Mutating a nanobody against a MarR-type protein

The target was an HTH marR-type domain-containing protein from Eubacteriales: MYSSEQLGDLLIAINKELKTKIERELKFYGIGMGQLHILMLFYAHSGETFSQNDIVKLLNIDKGNISRSIMKLQDKEYLEQVPTNSKTYRLSEQGIVLKTEIMSKFNTLHQAMILDIGQNELKQTVLTLSQILKNLEVF

The starting binder was this nanobody: EVQLVESGGGLVQPGGSLRLSCAASGGTSVISIMGWFRQAPGKEREFVAAINLKNGEAAYADSVKGRFTISADNSKNTAYLQMNSLKPEDTAVYYCAKYGFLSGPDWGQGTLVTVSS

Structure prediction before any mutation:
């Protein structure tokens, strides 16, 4: 239904749908995209602790936004302060359990996204989108 | 598919230096963070360092601060780990990781670093 001249509009539409679906899932857990970015950092570093400054540096997000997101994650009991160093944070037990639920939800979203798409078509699509992204990054 | 190719591991004497490289190909990430992890025999994989490829900001595990430096060449989609003042306790298989937003991290195959006299 879309022509090559409509590629940009299609990408914007896909992004909007993905954001909507992701935000809906996160709302069930009382968190938003800002909190998710922080959680994903901790999920990639199993058992590690980070200071607020580490998180600001790695995610390149405004310090005020990071502070508010950390407070919300603490209020939901997904993050906790390290007992021996109140300026560093780690995943709580509830935050670790949440990892499994979030990853399962994202896998389900992924499977829905690729429904009725052949493996060769998907591989080619990923290669093409990767090149488009590279072209945009150097523009 | 994202492919991560590590290189630069080897045998080195205590006090020596090594430089690890991790080249990513076959994809890009909305979150432009790459990291290094290591796993010593009989231990869990532990964080070493991470870098944001877009702005060059880095974070380090306490055990390597001041000795290791992570850097990036965004034009080559490559992260580097400069390891100085190596100690026997740095002996491990070093893994590169590229972080995904909707997916878990992608991992390389690992490169062995042995620090021994």
């Amino acid at each position: 239904m879309y022509s090559s001249e409509q590629l940009g509009d299609l990408l914007i539409a896909i992004n909007k749908e993905l954001k909507t679906k992701i935000e809906r899932e996160l709302k069930f857990y009382g968190i938003g995209m800002g909190q998710l970015h922080i959680l994903m950092l901790f999920y990639a570093h199993s058992g590690e602790t980070f200071s607020q400054n580490d998180i600001v540096k790695l995610l390149n997000i405004d310090k005020g936004n990071i502070s508010r997101s950390i407070m919300k994650l603490q209020d939901k009991e997904y993050l906790e302060q390290v007992p021996t160093n109140s300026k560093t944070y780690r995943l709580s037990e509830q935050g670790i359990v949440l990892k499994t639920e979030i990853m399962s939800k994202f896998n389900t979203l992924h499977q829905a996204m690729i429904l009725d798409i052949g493996q060769n078509e998907l591989k080619q699509t990923v290669l093409t989108l990767s090149q488009i992204l590279k072209n945009l990054e150097v523009f | 598919e994202v492919q991560l190719v590590e290189s630069g591991g080897g045998l080195v004497q205590p006090g020596g230096s090594l430089r690890l490289s991790c080249a990513a190909s076959g994809g890009t990430s909305v979150i432009s963070i790459m990291g290094w992890f290591r796993q010593a025999p009989g231990k869990e994989r532990e964080f070493v360092a991470a870098i944001n490829l877009k702005n060059g900001e880095a974070a380090y595990a306490d055990s390597v601060k001041g000795r290791f430096t992570i850097s990036a060449d965004n034009s080559k989609n490559t992260a580097y780990l400069q390891m100085n003042s190596l100690k026997p306790e740095d002996t491990a298989v070093y893994y590169c990781a590229k972080y995904g937003f909707l997916s878990g991290p992608d991992w390389g195959q690992g490169t062995l670093v042995t620090v021994s006299s």

The site combined hydrophobic side chains from several target helices with a loop bearing A44, H45, E48 and F50. From the nanobody's CDR3, F101 lay against target M33, L36 and H37, and L102 against I22 and F106. CDR2 gathered around target L58, with its K54 forming a salt bridge to target E137, while framework residues F37 and F47 covered the loop. Numbering is sequential along each chain and follows no antibody scheme. All interfaces were computer models, and the binding effects were predicted from them rather than measured.

The first candidate combined F101->L with S103->R and gave a large predicted gain. Leucine gave up the phenylalanine's contact with target M33, kept L36 and H37, and added M40 and a backbone hydrogen bond to Y43. R103 only grazed Y43, where serine had had no steady partner. Binder I31 also reached target M40, and binder F37 moved from H45 to A44. The smaller leucine may have let CDR3 settle differently, although the two mutations were not separated. Both were carried forward in the current lead.

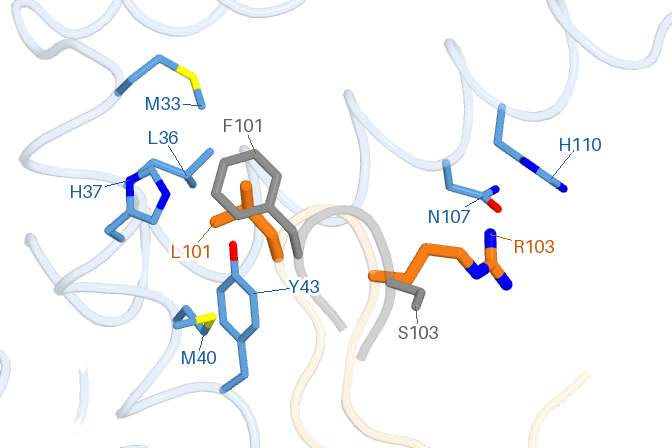
F101->L and S103->R near target M33, L36, H37, M40 and Y43, with old side chains gray, new ones orange and target residues blue. These views use one predicted model apiece and draw its polar contacts as dashes; the text counts only contacts that most of the models share.

Adding A50->S and P105->R made a much poorer predicted binder, and the lead stood. Binder A50 had rested on target L58, and P105 on Y43 and A44. The candidate could not be placed reliably, so its contacts were unknown. A hydroxyl beside a leucine and the loss of proline's rigidity were both plausible costs.

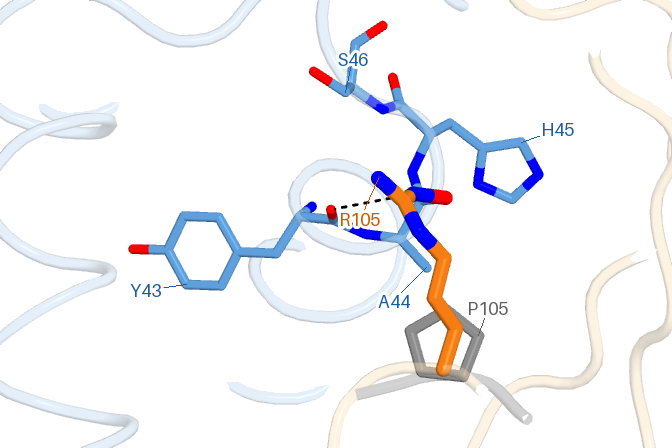
P105->R beside target Y43, A44, H45 and S46.

V30->I with L101->F was predicted to weaken binding greatly and was dropped. Either residue at binder position 30 merely brushed target L133. The restored phenylalanine regained target M33 but lost M40 and the hydrogen bond to Y43, and the framework returned to its original contacts with H45. That reversal suggested position 101 as the likelier cause.

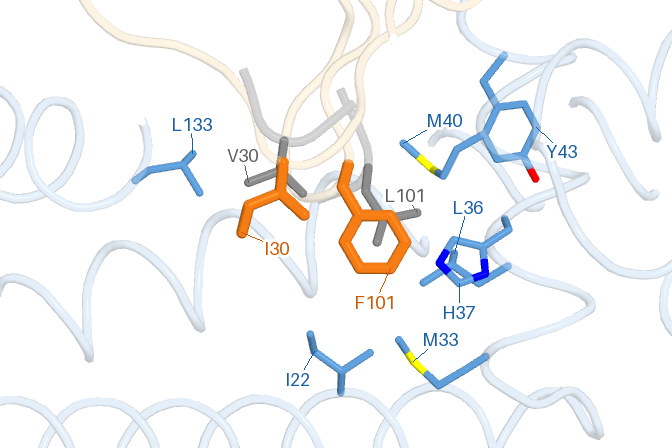
L101->F and V30->I with target M33, L36, H37, M40, Y43 and L133.

With I33->T and G100->D, the modelled interface deteriorated badly. In the lead, I33 had leaned on target L58, and G100 had lain at the edge of M40 and Y43. No dependable structure emerged for the candidate, which was discarded. Both mutations brought polarity toward largely hydrophobic surface, where shedding water may have gone uncompensated.

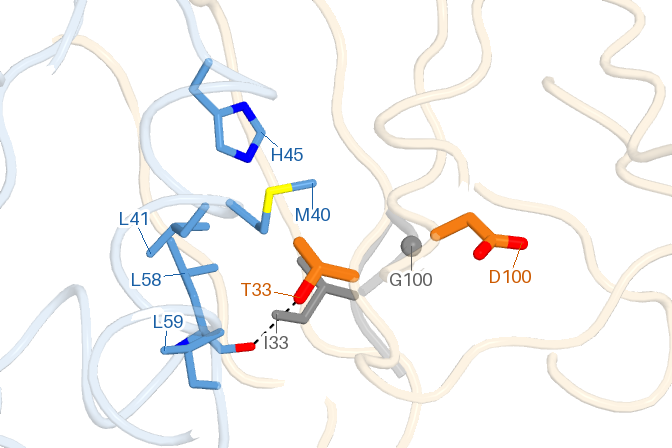
I33->T and G100->D with target M40, L41, H45, L58 and L59.

The pair A50->V and R103->I brought a large predicted loss, leaving the lead unchanged. Alanine had contacted target L58 and arginine had skimmed Y43, but the new complex was too uncertain to interpret. Valine's branching close to the backbone might have fitted poorly, or CDR3 might have needed the long, charged arginine.

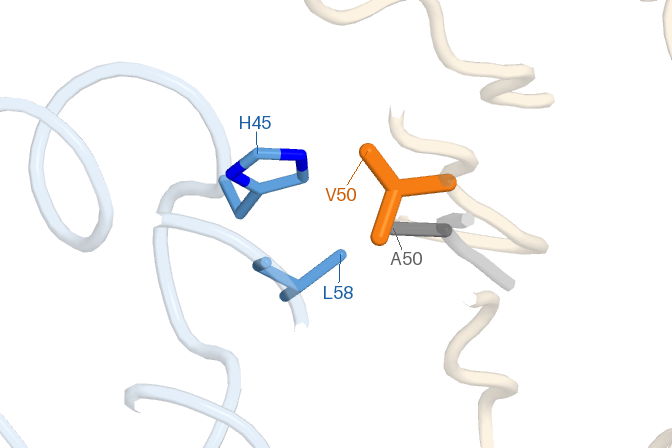
A50->V near target H45 and L58.

I31->L together with R103->S was expected to hurt considerably and was not kept. Binder I31 had packed against target M40, whereas leucine found no stable partner, and serine made only glancing contact with M40. The framework again fell back onto target H45, even with L101 present. The lead's arrangement therefore seemed to depend on I31, R103 or both, as well as on position 101.

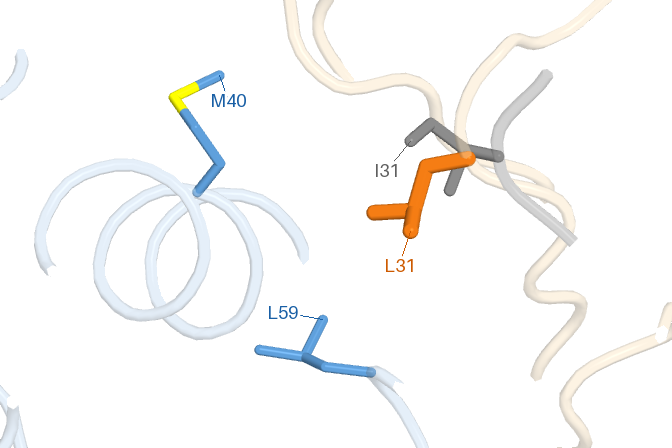
I31->L with target M40 and L59.

Next came I33->R and L102->I, a far poorer predicted binder than the current lead. These mutations disturbed two hydrophobic contacts, binder I33 on target L58 and binder L102 on I22 and F106. No trustworthy placement showed what replaced them. Arginine introduced bulk and charge, and isoleucine moved a branch point, so either could have spoiled the fit. Neither was retained.

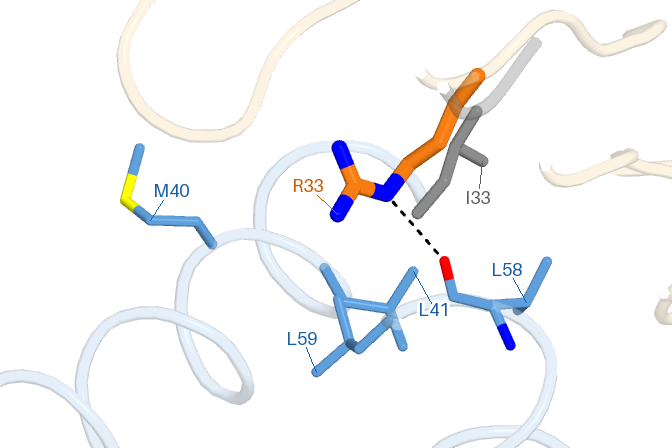
I33->R among target M40, L41, L58 and L59.

Combining L101->F with R103->E was predicted to weaken binding severely, and the lead remained. Leucine's contacts with target L36, H37, M40 and Y43 were at stake, along with arginine's light touch on Y43, and the candidate had no clear binding position. The result agreed with the earlier return to phenylalanine, though the charge reversal could also have contributed.

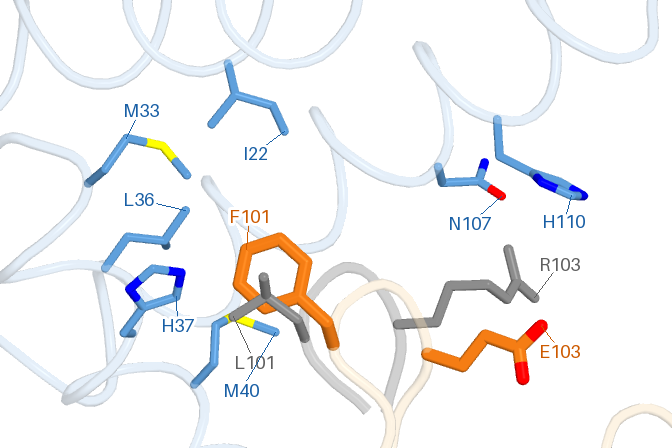
L101->F and R103->E with target I22, M33, L36, H37 and M40.

For N52->F with G100->Y, the prediction was a heavy loss, and the pair was set aside. Binder N52 had both packed against target L58 and hydrogen-bonded to its backbone, while G100 had scarcely met the target. The new contacts could not be established, but a phenylalanine side chain cannot supply that hydrogen bond.

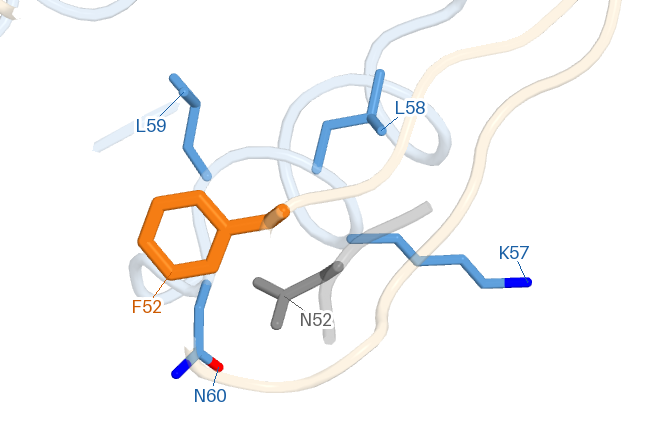
N52->F beside target K57, L58, L59 and N60.

G100->Y alone was predicted to strengthen binding and joined the current lead. Like glycine, tyrosine only brushed target M40 and Y43, although neighbouring binder Y99 gained packing on M40. Its own contacts did not explain the gain; perhaps replacing a flexible glycine steadied CDR3. The result also pointed to N52->F as the damaging part of the preceding pair.

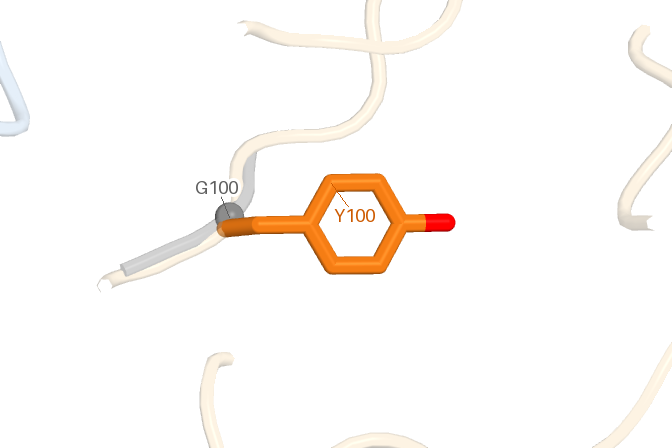
G100->Y, with no target residue near enough to be drawn.

With A50->L and Y99->L, the modelled interface improved, and both were adopted. Binder L50 spanned target F50 and L58, where alanine had reached only L58. Binder L99 kept target M40 but surrendered tyrosine's packing on L41 and A44 and its hydrogen bond to E48. Elsewhere, the backbone of binder A58 gained a hydrogen bond to target K57. Fuller hydrophobic packing at position 50 was an attractive explanation, but either mutation could have been responsible.

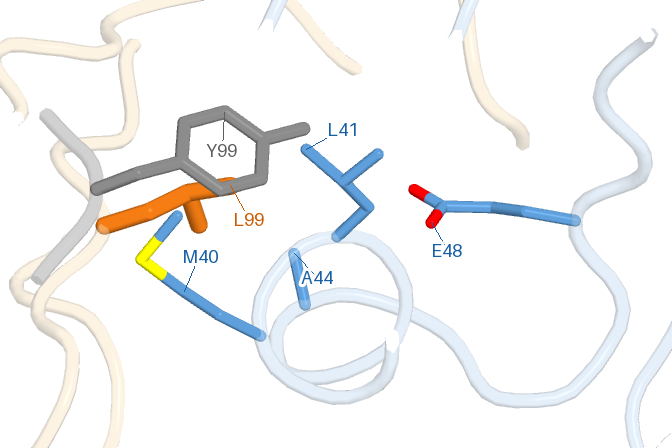
Y99->L with target M40, L41, A44 and E48.

L50->I plus G104->E produced a better predicted binder, which became the current lead. Isoleucine held the same target pair, F50 and L58. Where glycine had hardly reached target M103, glutamate lay against it and formed a salt bridge with target K99. The framework also traded contacts at target H45 for S46, which packed against binder F37 and hydrogen-bonded to R45 and the backbone of F47. The new charge pair probably helped, though its share was not isolated.

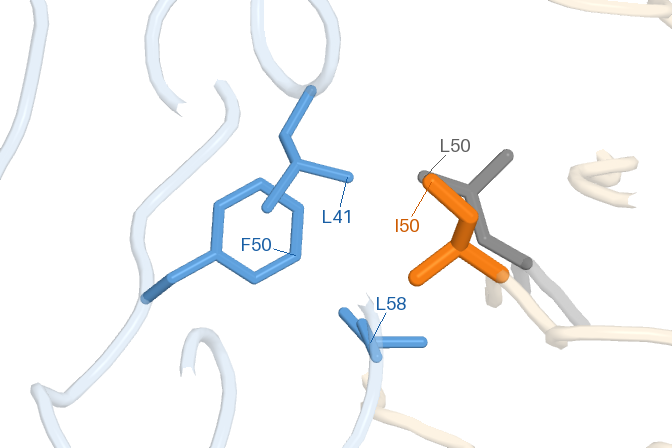
Binder L50->I with target L41, F50 and L58.

The single mutation Y100->L was expected to hurt, so tyrosine stayed. Leucine retained the faint contact with target M40 and lost that with Y43. So small a difference hardly accounted for the outcome, but it appeared that hydrophobicity alone was insufficient here.

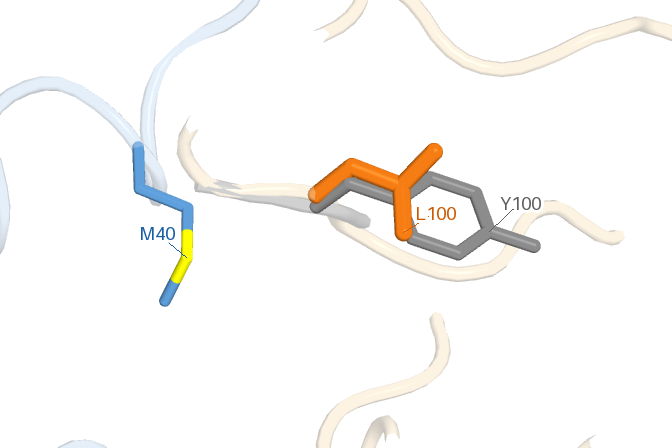
Y100->L near target M40.

Y100->F left predicted binding essentially unchanged, and the lead kept its tyrosine. Phenylalanine grazed target M40 and Y43 just as tyrosine had. Set beside the glycine and leucine results, this suggested that the aromatic ring mattered and the hydroxyl was dispensable.

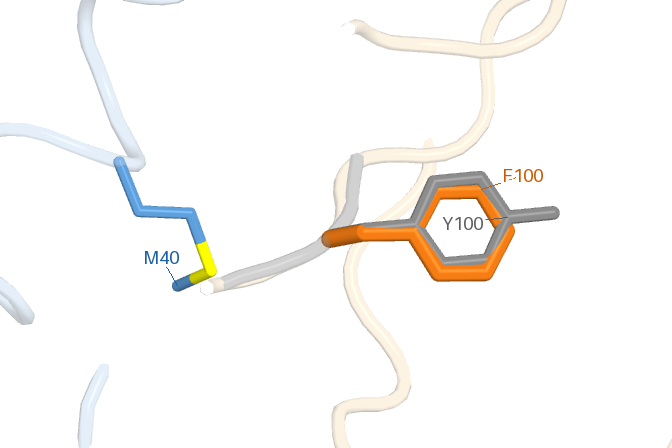
Y100->F near target M40.

Applying I50->A and Y100->G together gave a large predicted loss, and neither was kept. Alanine still touched target L58 but no longer reached target F50, while glycine made the same marginal contacts as tyrosine. Binder F37 and R45 lost target S46, and V30 lost L133; new packing on target H37 and L58 apparently did not compensate. This was consistent with a need for bulk at both positions, though only position 100 had been tested alone.

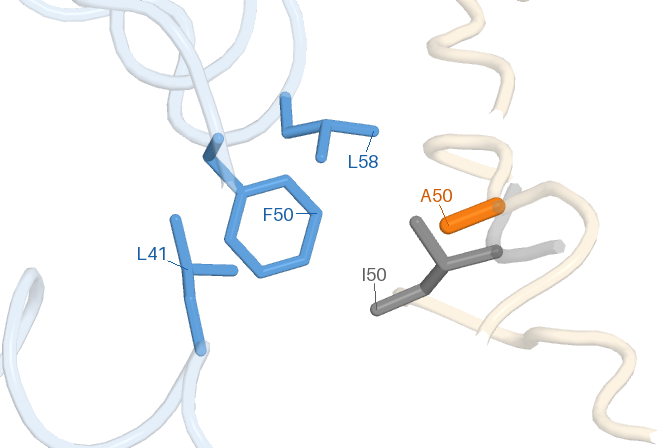
Binder I50->A with target L41, F50 and L58.

The best design overall came from the L50->I and G104->E candidate and was a far better predicted binder than the start, with a confidently modelled interface. It carried A50->I, Y99->L, G100->Y, F101->L, S103->R and G104->E: EVQLVESGGGLVQPGGSLRLSCAASGGTSVISIMGWFRQAPGKEREFVAIINLKNGEAAYADSVKGRFTISADNSKNTAYLQMNSLKPEDTAVYYCAKLYLLREPDWGQGTLVTVSS

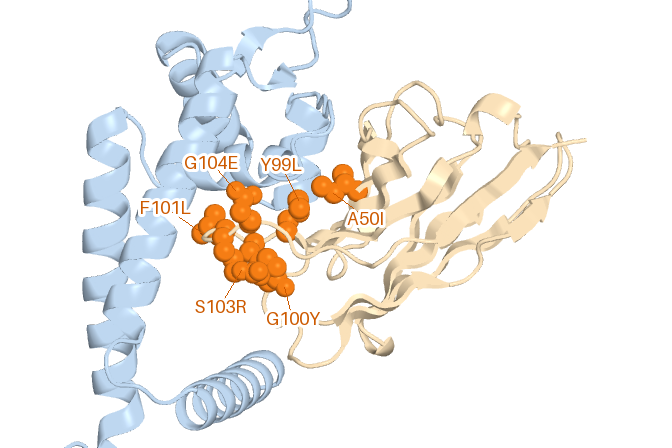
The final complex, with the target pale blue, the binder pale orange and side chains that differ from the start as orange spheres.

Against this target, the predictions favored aliphatic side chains on the hydrophobic patches: binder L101 on target L36, H37 and M40, L102 on I22 and F106, L99 on M40 and L41, and isoleucine or leucine at binder position 50 across target F50 and L58. They also favored an aromatic ring at position 100, despite its sparse contacts. Around this core, the preferred design paired binder E104 with target K99 and binder K54 with target E137, kept N52 hydrogen-bonded to the backbone of target L58, and held the target loop around S46 with framework F37, R45 and F47.

The clearest things to avoid were glycine or leucine at binder position 100 and phenylalanine at 52. Predicted losses also accompanied phenylalanine at 101, polar or charged residues at 33, small residues at 50, and every replacement of I31, L102, R103 or P105. Those mutations were tried only in pairs, so each remained a caution rather than an individually established effect.